Student: The target is a tRNA-binding protein from a Nitrososphaerota archaeon: MSLSFAEFAKVEMRVGKIVEIDDIPQARNPMYKLKIDLGPLGVKQCVGGVKSHYTRTQLLGRQVVVVVNLQPKSVAGVTSECMMLAAFDEKDIALLTPDREMPLGTKVA

The starting nanobody, numbered sequentially, is: QLQLVESGGGLVQAGGSMRLSCAASRNIGDYVVGWHRQAPGKQRELVAKIIETTTTYADSVKGRFTISRDNTKNTVYLQMNSLKVEDTAVYYCAAREERDFNYYWGQGTQVTVSS

The predicted pose of the binder on its target:
């Protein structure tokens, strides 16, 4: 089934920067609690299931592509307000990032 | 850790029906759950997926296969009707949280469709 452009346009994606990373002691899956600076849109918290493939050093300060208009969801007792985009398969996870640095909050399409 | 166990596979004649079960070790009602299959010499392919109540099917199985879940039993089913020889494969159950990229996989169950 194909997607209309109007449907695609409902998804708001922005460039953000990971500025804070915490463990989630109660989480059963390898994930982090992240604070993502989205520039004019402010800072949003999300839960990122990337801990199995990324260290704190690799993540802190990294630009990422973020869906910012997802309904908030509780994950392991933590409110997740956004979602980082990644390419992934059965073995590997690769976060999407701009191929060069961009202003925070820049639209992605 | 989440464990997934498939059951219900076996040998079946073409035109027949079979139901696969994927039992989870804990509640997966808010997970993305899918059935995948791998035929000999082919890449693993998604067959059916369920997110909350929304289902998606590969074109090759549309109208013949139905995915469903029973959250009271932590179980996801694949009802396979009008089976064809080309449906012969190992069928795997896979699950991930919606906001997570890590998959949990079952060990697989063999489905063999004979003519």
């Amino acid at each position: 089934m194909s997607l209309s452009f109007a449907e695609f346009a409902k998804v708001e994606m922005r460039v953000g920067k990971i500025v804070e990373i915490d463990d989630i002691p109660q989480a059963r899956n390898p994930m982090y609690k992240l604070k993502i600076d989205l520039g004019p849109l402010g800072v949003k918290q999300c839960v990122g299931g990337v801990k199995s493939h990324y260290t704190r050093t690799q993540l802190l300060g990294r630009q990422v592509v973020v869906v910012v208009n997802l309904q908030p969801k509780s994950v392991a007792g933590v409110t997740s307000e956004c979602m980082m985009l990644a390419a992934f398969d059965e073995k590997d996870i690769a976060l999407l990032t701009p191929d060069r640095e961009m202003p925070l909050g820049t639209k992605v399409a | 850790q989440l464990q997934l166990v498939e059951s219900g596979g076996g040998l079946v004649q073409a035109g027949g029906s079979m139901r696969l079960s994927c039992a989870a070790s804990r509640n997966i009602g808010d997970y993305v759950v899918g059935w995948h299959r791998q035929a000999p010499g082919k890449q693993r392919e998604l067959v059916a997926k369920i997110i909350e109540t929304t289902t998606t099917y590969a074109d090759s199985v549309k109208g013949r296969f139905t995915i469903s879940r029973d959250n009271t039993k932590n179980t996801v089913y694949l009802q396979m009707n009008s089976l064809k020889v080309e449906d012969t494969a190992v069928y795997y159950c896979a699950a991930r949280e919606e906001r997570d990229f890590n998959y949990y996989w079952g060990q697989g169950t063999q489905v063999t469709v004979s003519s």

Tutor: Every structure and binding outcome here is predicted rather than measured.

Student: The first mutant combines R96F, D100I and Y103R. Binder Arg96 and Tyr103 rest on target Phe88, while Asp100 grazes target Asn29, Met31 and Gly49. Would it bind more weakly or more strongly?

Tutor: More strongly, by prediction, so it becomes the template, the design we build on. Phe96 still meets target Phe88, Ile100 touches target Val75 and pairs backbones with Gly49, and Arg103 hydrogen-bonds to target Asn29 and the Asp89 backbone. The pose shifts, bringing target Glu90 against binder His36, Leu46, Lys49 and Arg103. No single mutation can take the credit.

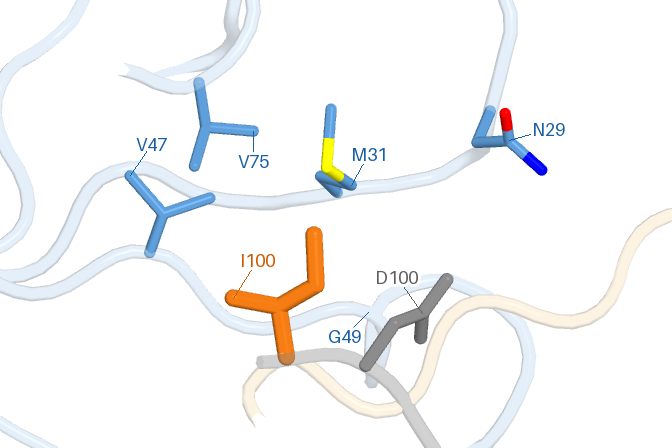
D100I near target Asn29, Gly49 and Val75, with the old side chain gray, the new one orange and target residues blue. Here and below, any dashes link polar atoms that lie close in one sampled model; the text follows the consensus of the predictions, so the two can differ.

Student: Next come I51Y, F96R and R103Y. Ile51 has no steady partner, Phe96 touches target Phe88, and Arg103 meets target Asn29, Asp89 and Glu90. Which bin: stronger, weaker or no change?

Tutor: Much weaker, as modelled. Arg96 and Tyr103 lie on target Phe88, and Tyr51 grazes target Lys73. The pose shifts and the contacts around target Glu90 disappear, which may explain the drop.

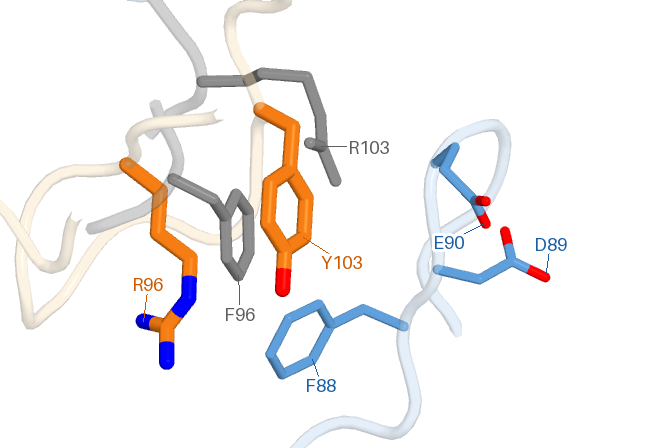
R103Y and F96R beside target Phe88, Asp89 and Glu90.

Student: Binder Glu97 forms a salt bridge with target Lys73. True or false: with E97H, binding falls below the template's.

Tutor: True, it is predicted to bind less well. His97 hardly reaches that lysine, which probably prefers a negative partner here, although binder Asp30 picks up a bridge to it.

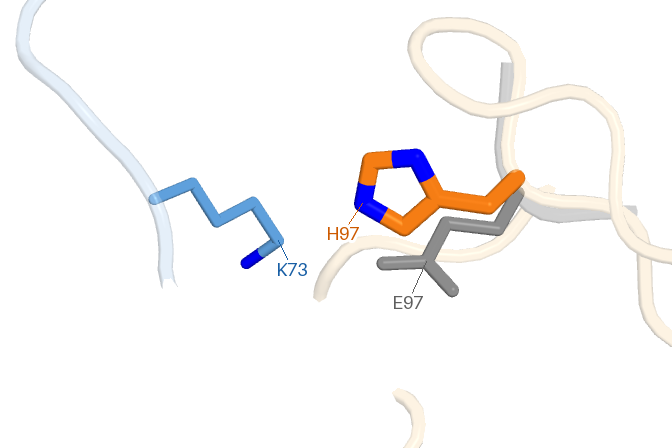
E97H beside target Lys73.

Student: Binder Glu98 lies against target Phe88. Would E98R leave binding unaffected?

Tutor: No, predicted binding rises, and this becomes the template. Arg98 keeps that contact, binder Val32 joins it, and binder Phe96 reaches target Ile93. A positive charge may better suit the neighboring target Asp89 and Glu90.

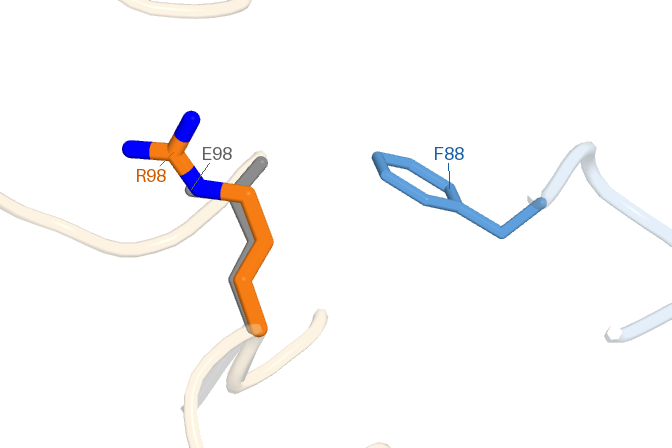
E98R beside target Phe88.

Student: Binder Phe96 now touches target Phe88 and Ile93. Would F96Y weaken or strengthen binding?

Tutor: Weaken it, the prediction says. Tyr96 keeps target Phe88 but loses Ile93. Its hydroxyl may fit this greasy patch poorly, at least with the present neighbors.

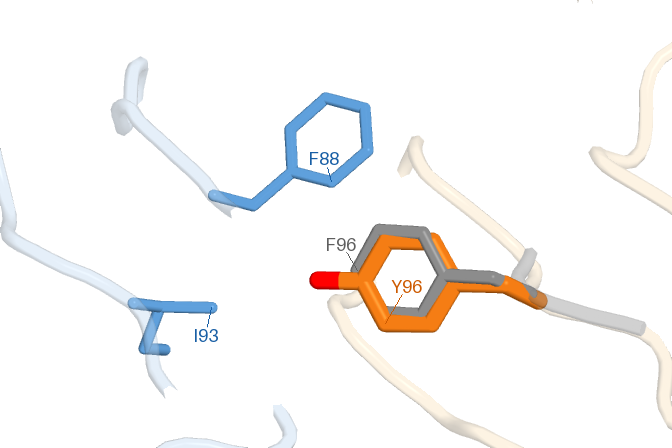
F96Y beside target Phe88 and Ile93.

Student: Take T56D, E97D and R99F. Thr56 has no steady contact, and Glu97 bridges to target Lys73. Arg99 lies along target Leu70, Lys73 and Met83, hydrogen-bonding to the Gln71 and Ser80 backbones. Stronger, weaker or unchanged?

Tutor: Predicted weaker. Asp97 retains the bridge, and Phe99 covers similar ground without the hydrogen bonds. Their loss or the ring's shape may matter, but neither is isolated.

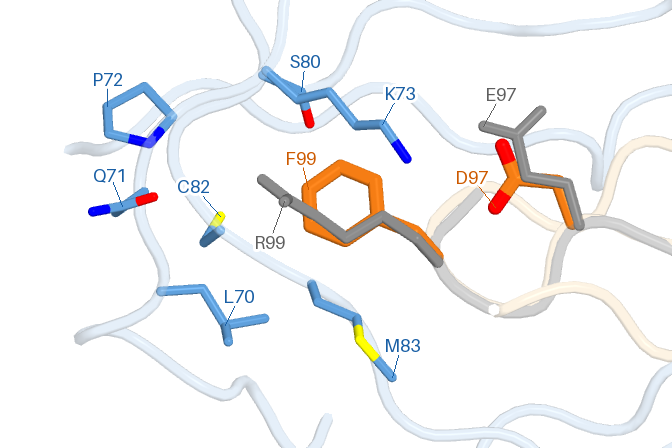
R99F and E97D near target Leu70, Lys73, Ser80 and Met83.

Student: Binder Val32 touches target Phe88, Arg99 holds the target's Gln71 and Ser80 backbones, and Arg103 meets target Asp89 and Glu90. True or false: V32L, R99Y and R103L together reduce binding.

Tutor: True, and the computed drop is large. Leu32 adds target Asp89 and Glu90, and Tyr99 keeps the Ser80 bond, but Leu103 only skims the target. Losing both arginines' polar ends is a plausible cause.

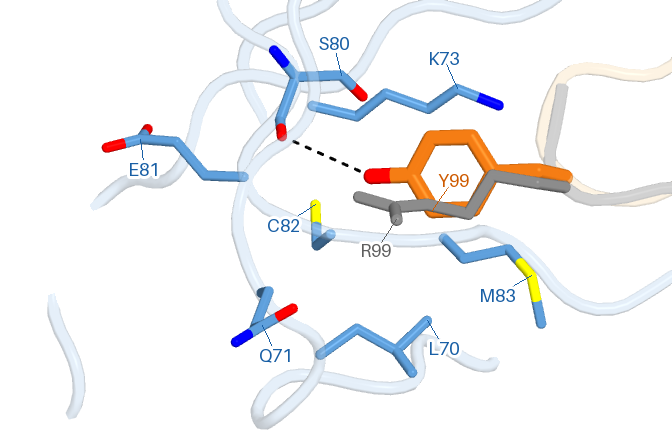
R99Y among target Leu70, Gln71, Lys73 and Ser80.

Student: Binder Asn102 sits against target Asn29 and Met31. Is it true that N102V makes no difference?

Tutor: Yes, predicted binding is essentially unaffected, and the template stays. Val102 keeps only target Asn29, to which binder Arg103 loses its backbone hydrogen bond. The lost contacts seem dispensable.

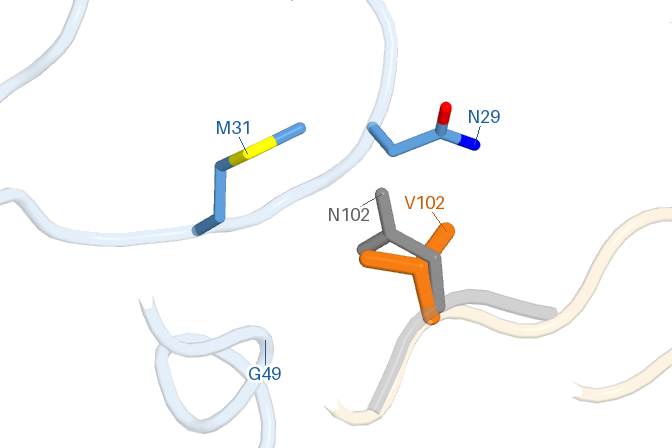
N102V near target Asn29, Met31 and Gly49.

Student: Consider V32I, I100L and R103G. Val32 touches target Phe88, Ile100 target Gly49 and Val75, and Arg103 target Asp89 and Glu90. Weaker or stronger?

Tutor: Far weaker, by prediction. Ile32 and Leu100 preserve their contacts, the leucine adding target Val47. Gly103 gives up target Asp89 and Glu90, and binder Leu46 and Lys49 stop pressing against that glutamate, so suspicion falls on the missing arginine.

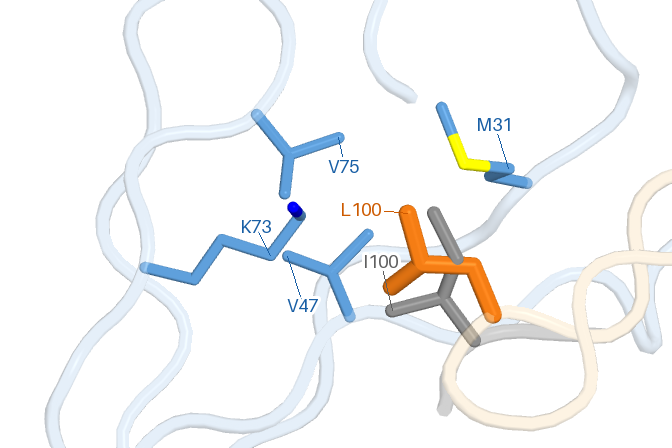
I100L near target Val47 and Val75.

Student: Binder Lys49 forms a salt bridge with target Glu90. Where does K49R belong: stronger, weaker or no change?

Tutor: No change is predicted, so lysine stays. Arg49 makes the same bridge, suggesting either positive side chain serves.

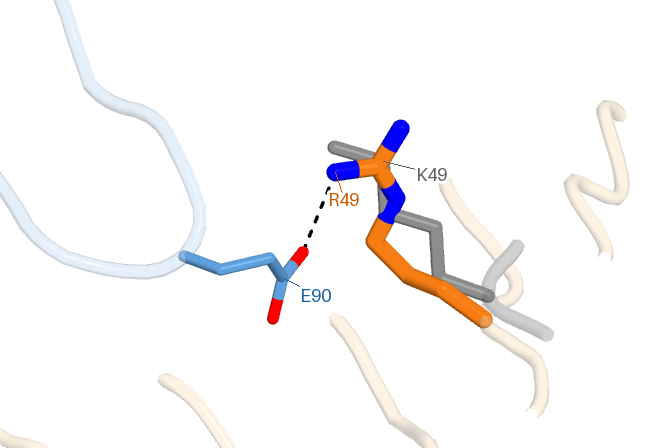
K49R beside target Glu90.

Student: Now F96Y, F101H and N102Y. Phe96 touches target Phe88 and Ile93; Phe101, target Gly49, Met84, Ala86 and Ile93; Asn102, target Asn29 and Met31. True or false: binding suffers.

Tutor: False; it is expected to bind about as well, and the template stays. His101 hydrogen-bonds to the target's Met84 backbone, and Tyr102 spreads onto target Pro30 and Gly49. Tyr96 keeps target Ile93 this time, so its cost may depend on context or be offset.

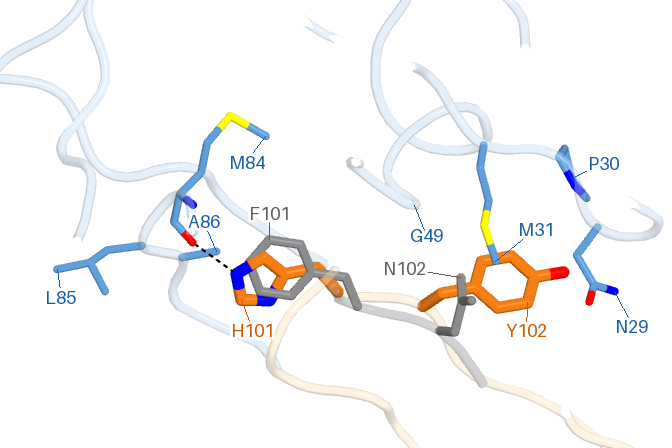
F101H and N102Y near target Asn29, Pro30, Met84 and Ala86.

Student: Binder Arg99, Phe101 and Arg103 sit at target Ser80, Ala86 and Glu90, respectively. Would R99A, F101R and R103D leave binding unaffected?

Tutor: No, predicted binding drops sharply. No reliable pose emerges, so contacts cannot explain it. Charge on a greasy patch and an acid facing an acid are both plausible liabilities.

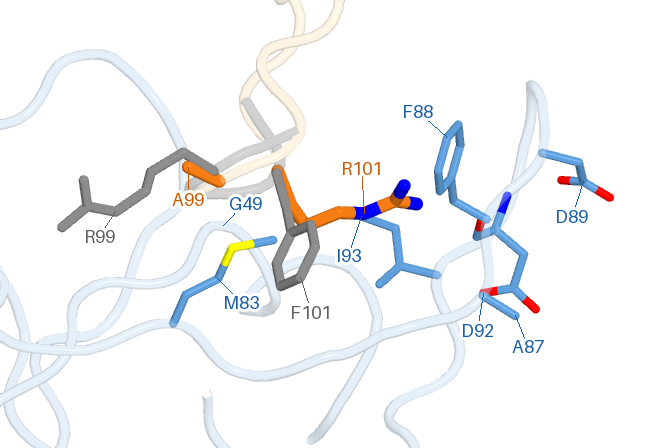
F101R and R99A, laid onto the template's pose, near target Met83, Phe88 and Ile93.

Student: What about F96Y, R99I and N102D? The old residues touch target Phe88 and Ile93, the patch around Leu70, and Asn29 and Met31, respectively. Weaker or stronger?

Tutor: Much weaker in the prediction, again without a trustworthy pose. F96Y is unfavorable alone, but each mutation's share here is unknown.

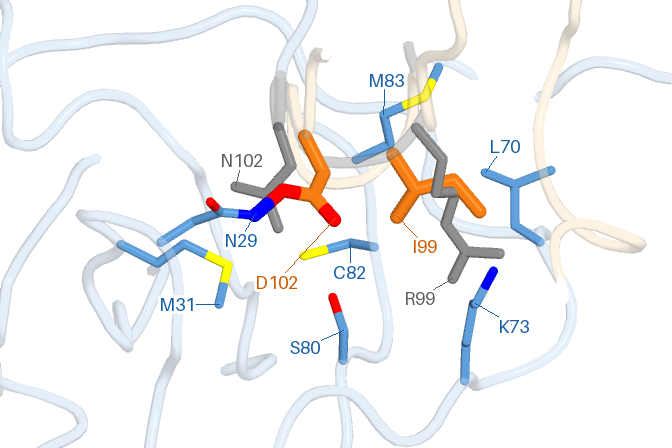
R99I and N102D near target Asn29, Met31, Leu70 and Lys73.

Student: Sort T54R, F101L and N102V: stronger, weaker or unchanged? Thr54 has no steady partner, Phe101 touches target Gly49, Met84, Ala86 and Ile93, and Asn102 target Asn29 and Met31.

Tutor: Predicted stronger, and all three enter the template. Leu101 keeps target Ala86 and Ile93, Val102 keeps target Asn29, and Arg54 finds no steady partner. Binder Arg99 gains a hydrogen bond to the target's Cys82 backbone. Since N102V alone is neutral, the smaller leucine may help the loop settle, though Arg54 could contribute.

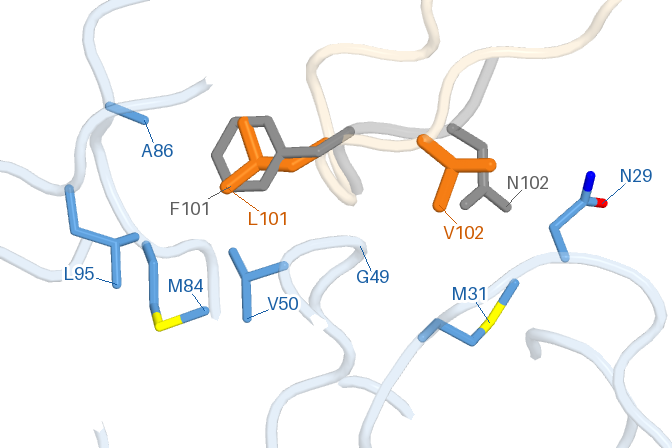
F101L and N102V near target Asn29, Gly49, Met84 and Ala86.

Student: Binder Asp30 and Ile51 lack steady contacts, while Arg99 bonds to the target backbone at Gln71, Ser80 and Cys82. True or false: D30T, I51L and R99M weaken binding.

Tutor: False; modelled binding is about equal, and the template stays. Thr30 and Leu51 remain unengaged, while Met99 lies along target Leu70, Lys73 and Met83. A long, flexible chain may make up for the missing hydrogen bonds through packing.

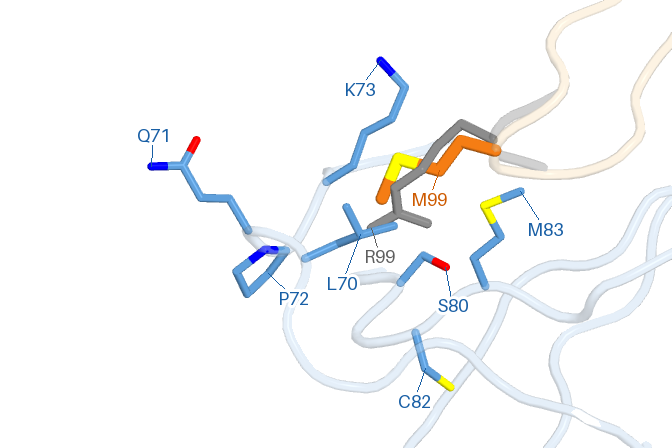
R99M among target Leu70, Lys73 and Met83.

Student: Binder Phe96 and Arg98 share target Phe88, and Arg99 rests on target Leu70 and Lys73. Is binding unaffected by F96Q, R98F and R99Q?

Tutor: No, it is predicted to fall steeply. Gln96 and Phe98 still touch target Phe88, but Gln96 loses target Ile93. Gln99 meets target Leu70 and Met83 without the backbone bonds. Poorer packing at both patches may be responsible.

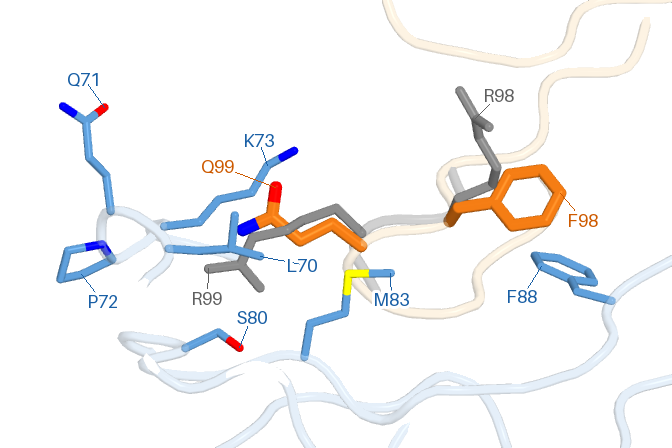
R99Q and R98F near target Leu70, Met83 and Phe88.

Student: R98E, L101F and R103Y restore starting residues. Arg98 touches target Phe88, Leu101 target Ala86 and Ile93, and Arg103 target Asp89 and Glu90. Weaker or stronger?

Tutor: Far weaker, as computed. Glu98 and Phe101 both touch target Phe88, while Tyr103 trades its hold on the acidic pair for a backbone bond to target Asn29. Binder Val32, Leu46 and Phe96 lose contacts too. Removing positive charge near the target's acids probably hurts.

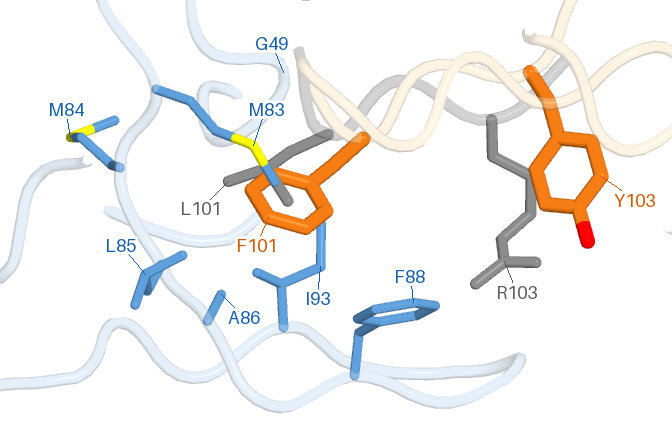
L101F and R103Y near target Ala86, Phe88 and Ile93.

Student: Which design comes out best?

Tutor: The one carrying T54R, R96F, E98R, D100I, F101L, N102V and Y103R, predicted to bind far better than the start, with a confidently modelled interface: QLQLVESGGGLVQAGGSMRLSCAASRNIGDYVVGWHRQAPGKQRELVAKIIETRTTYADSVKGRFTISRDNTKNTVYLQMNSLKVEDTAVYYCAAFERRILVRYWGQGTQVTVSS

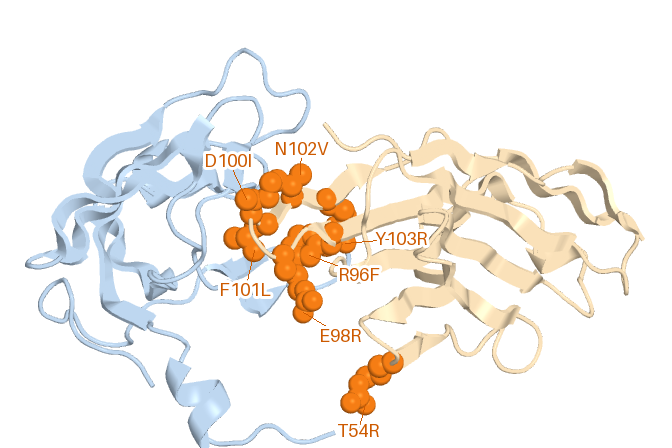
The final complex, target pale blue and binder pale orange, with side chains that differ from the start as orange spheres.

Student: So what does this target want from a binder?

Tutor: The predictions favor an interface carried by CDR3, with positive charge near target Asp89 and Glu90: binder Arg98, Arg103, and lysine or arginine at 49. Every mutant replacing Arg103 fares far worse, though none changes it alone. Target Lys73 favors an acid at binder position 97.

They also favor hydrophobic side chains: binder Phe96 on target Phe88 and Ile93, Ile100 on target Val75, and Leu101 on target Ala86 and Ile93. Binder position 99 seems to need a long, flexible residue such as arginine or methionine, while 102 accepts several neutral ones.

They argue against histidine at 97, glutamate at 98 and tyrosine alone at 96. Less certainly, because those mutations come in groups, they discourage rings or shorter side chains at 99 and charges at 101 or 102.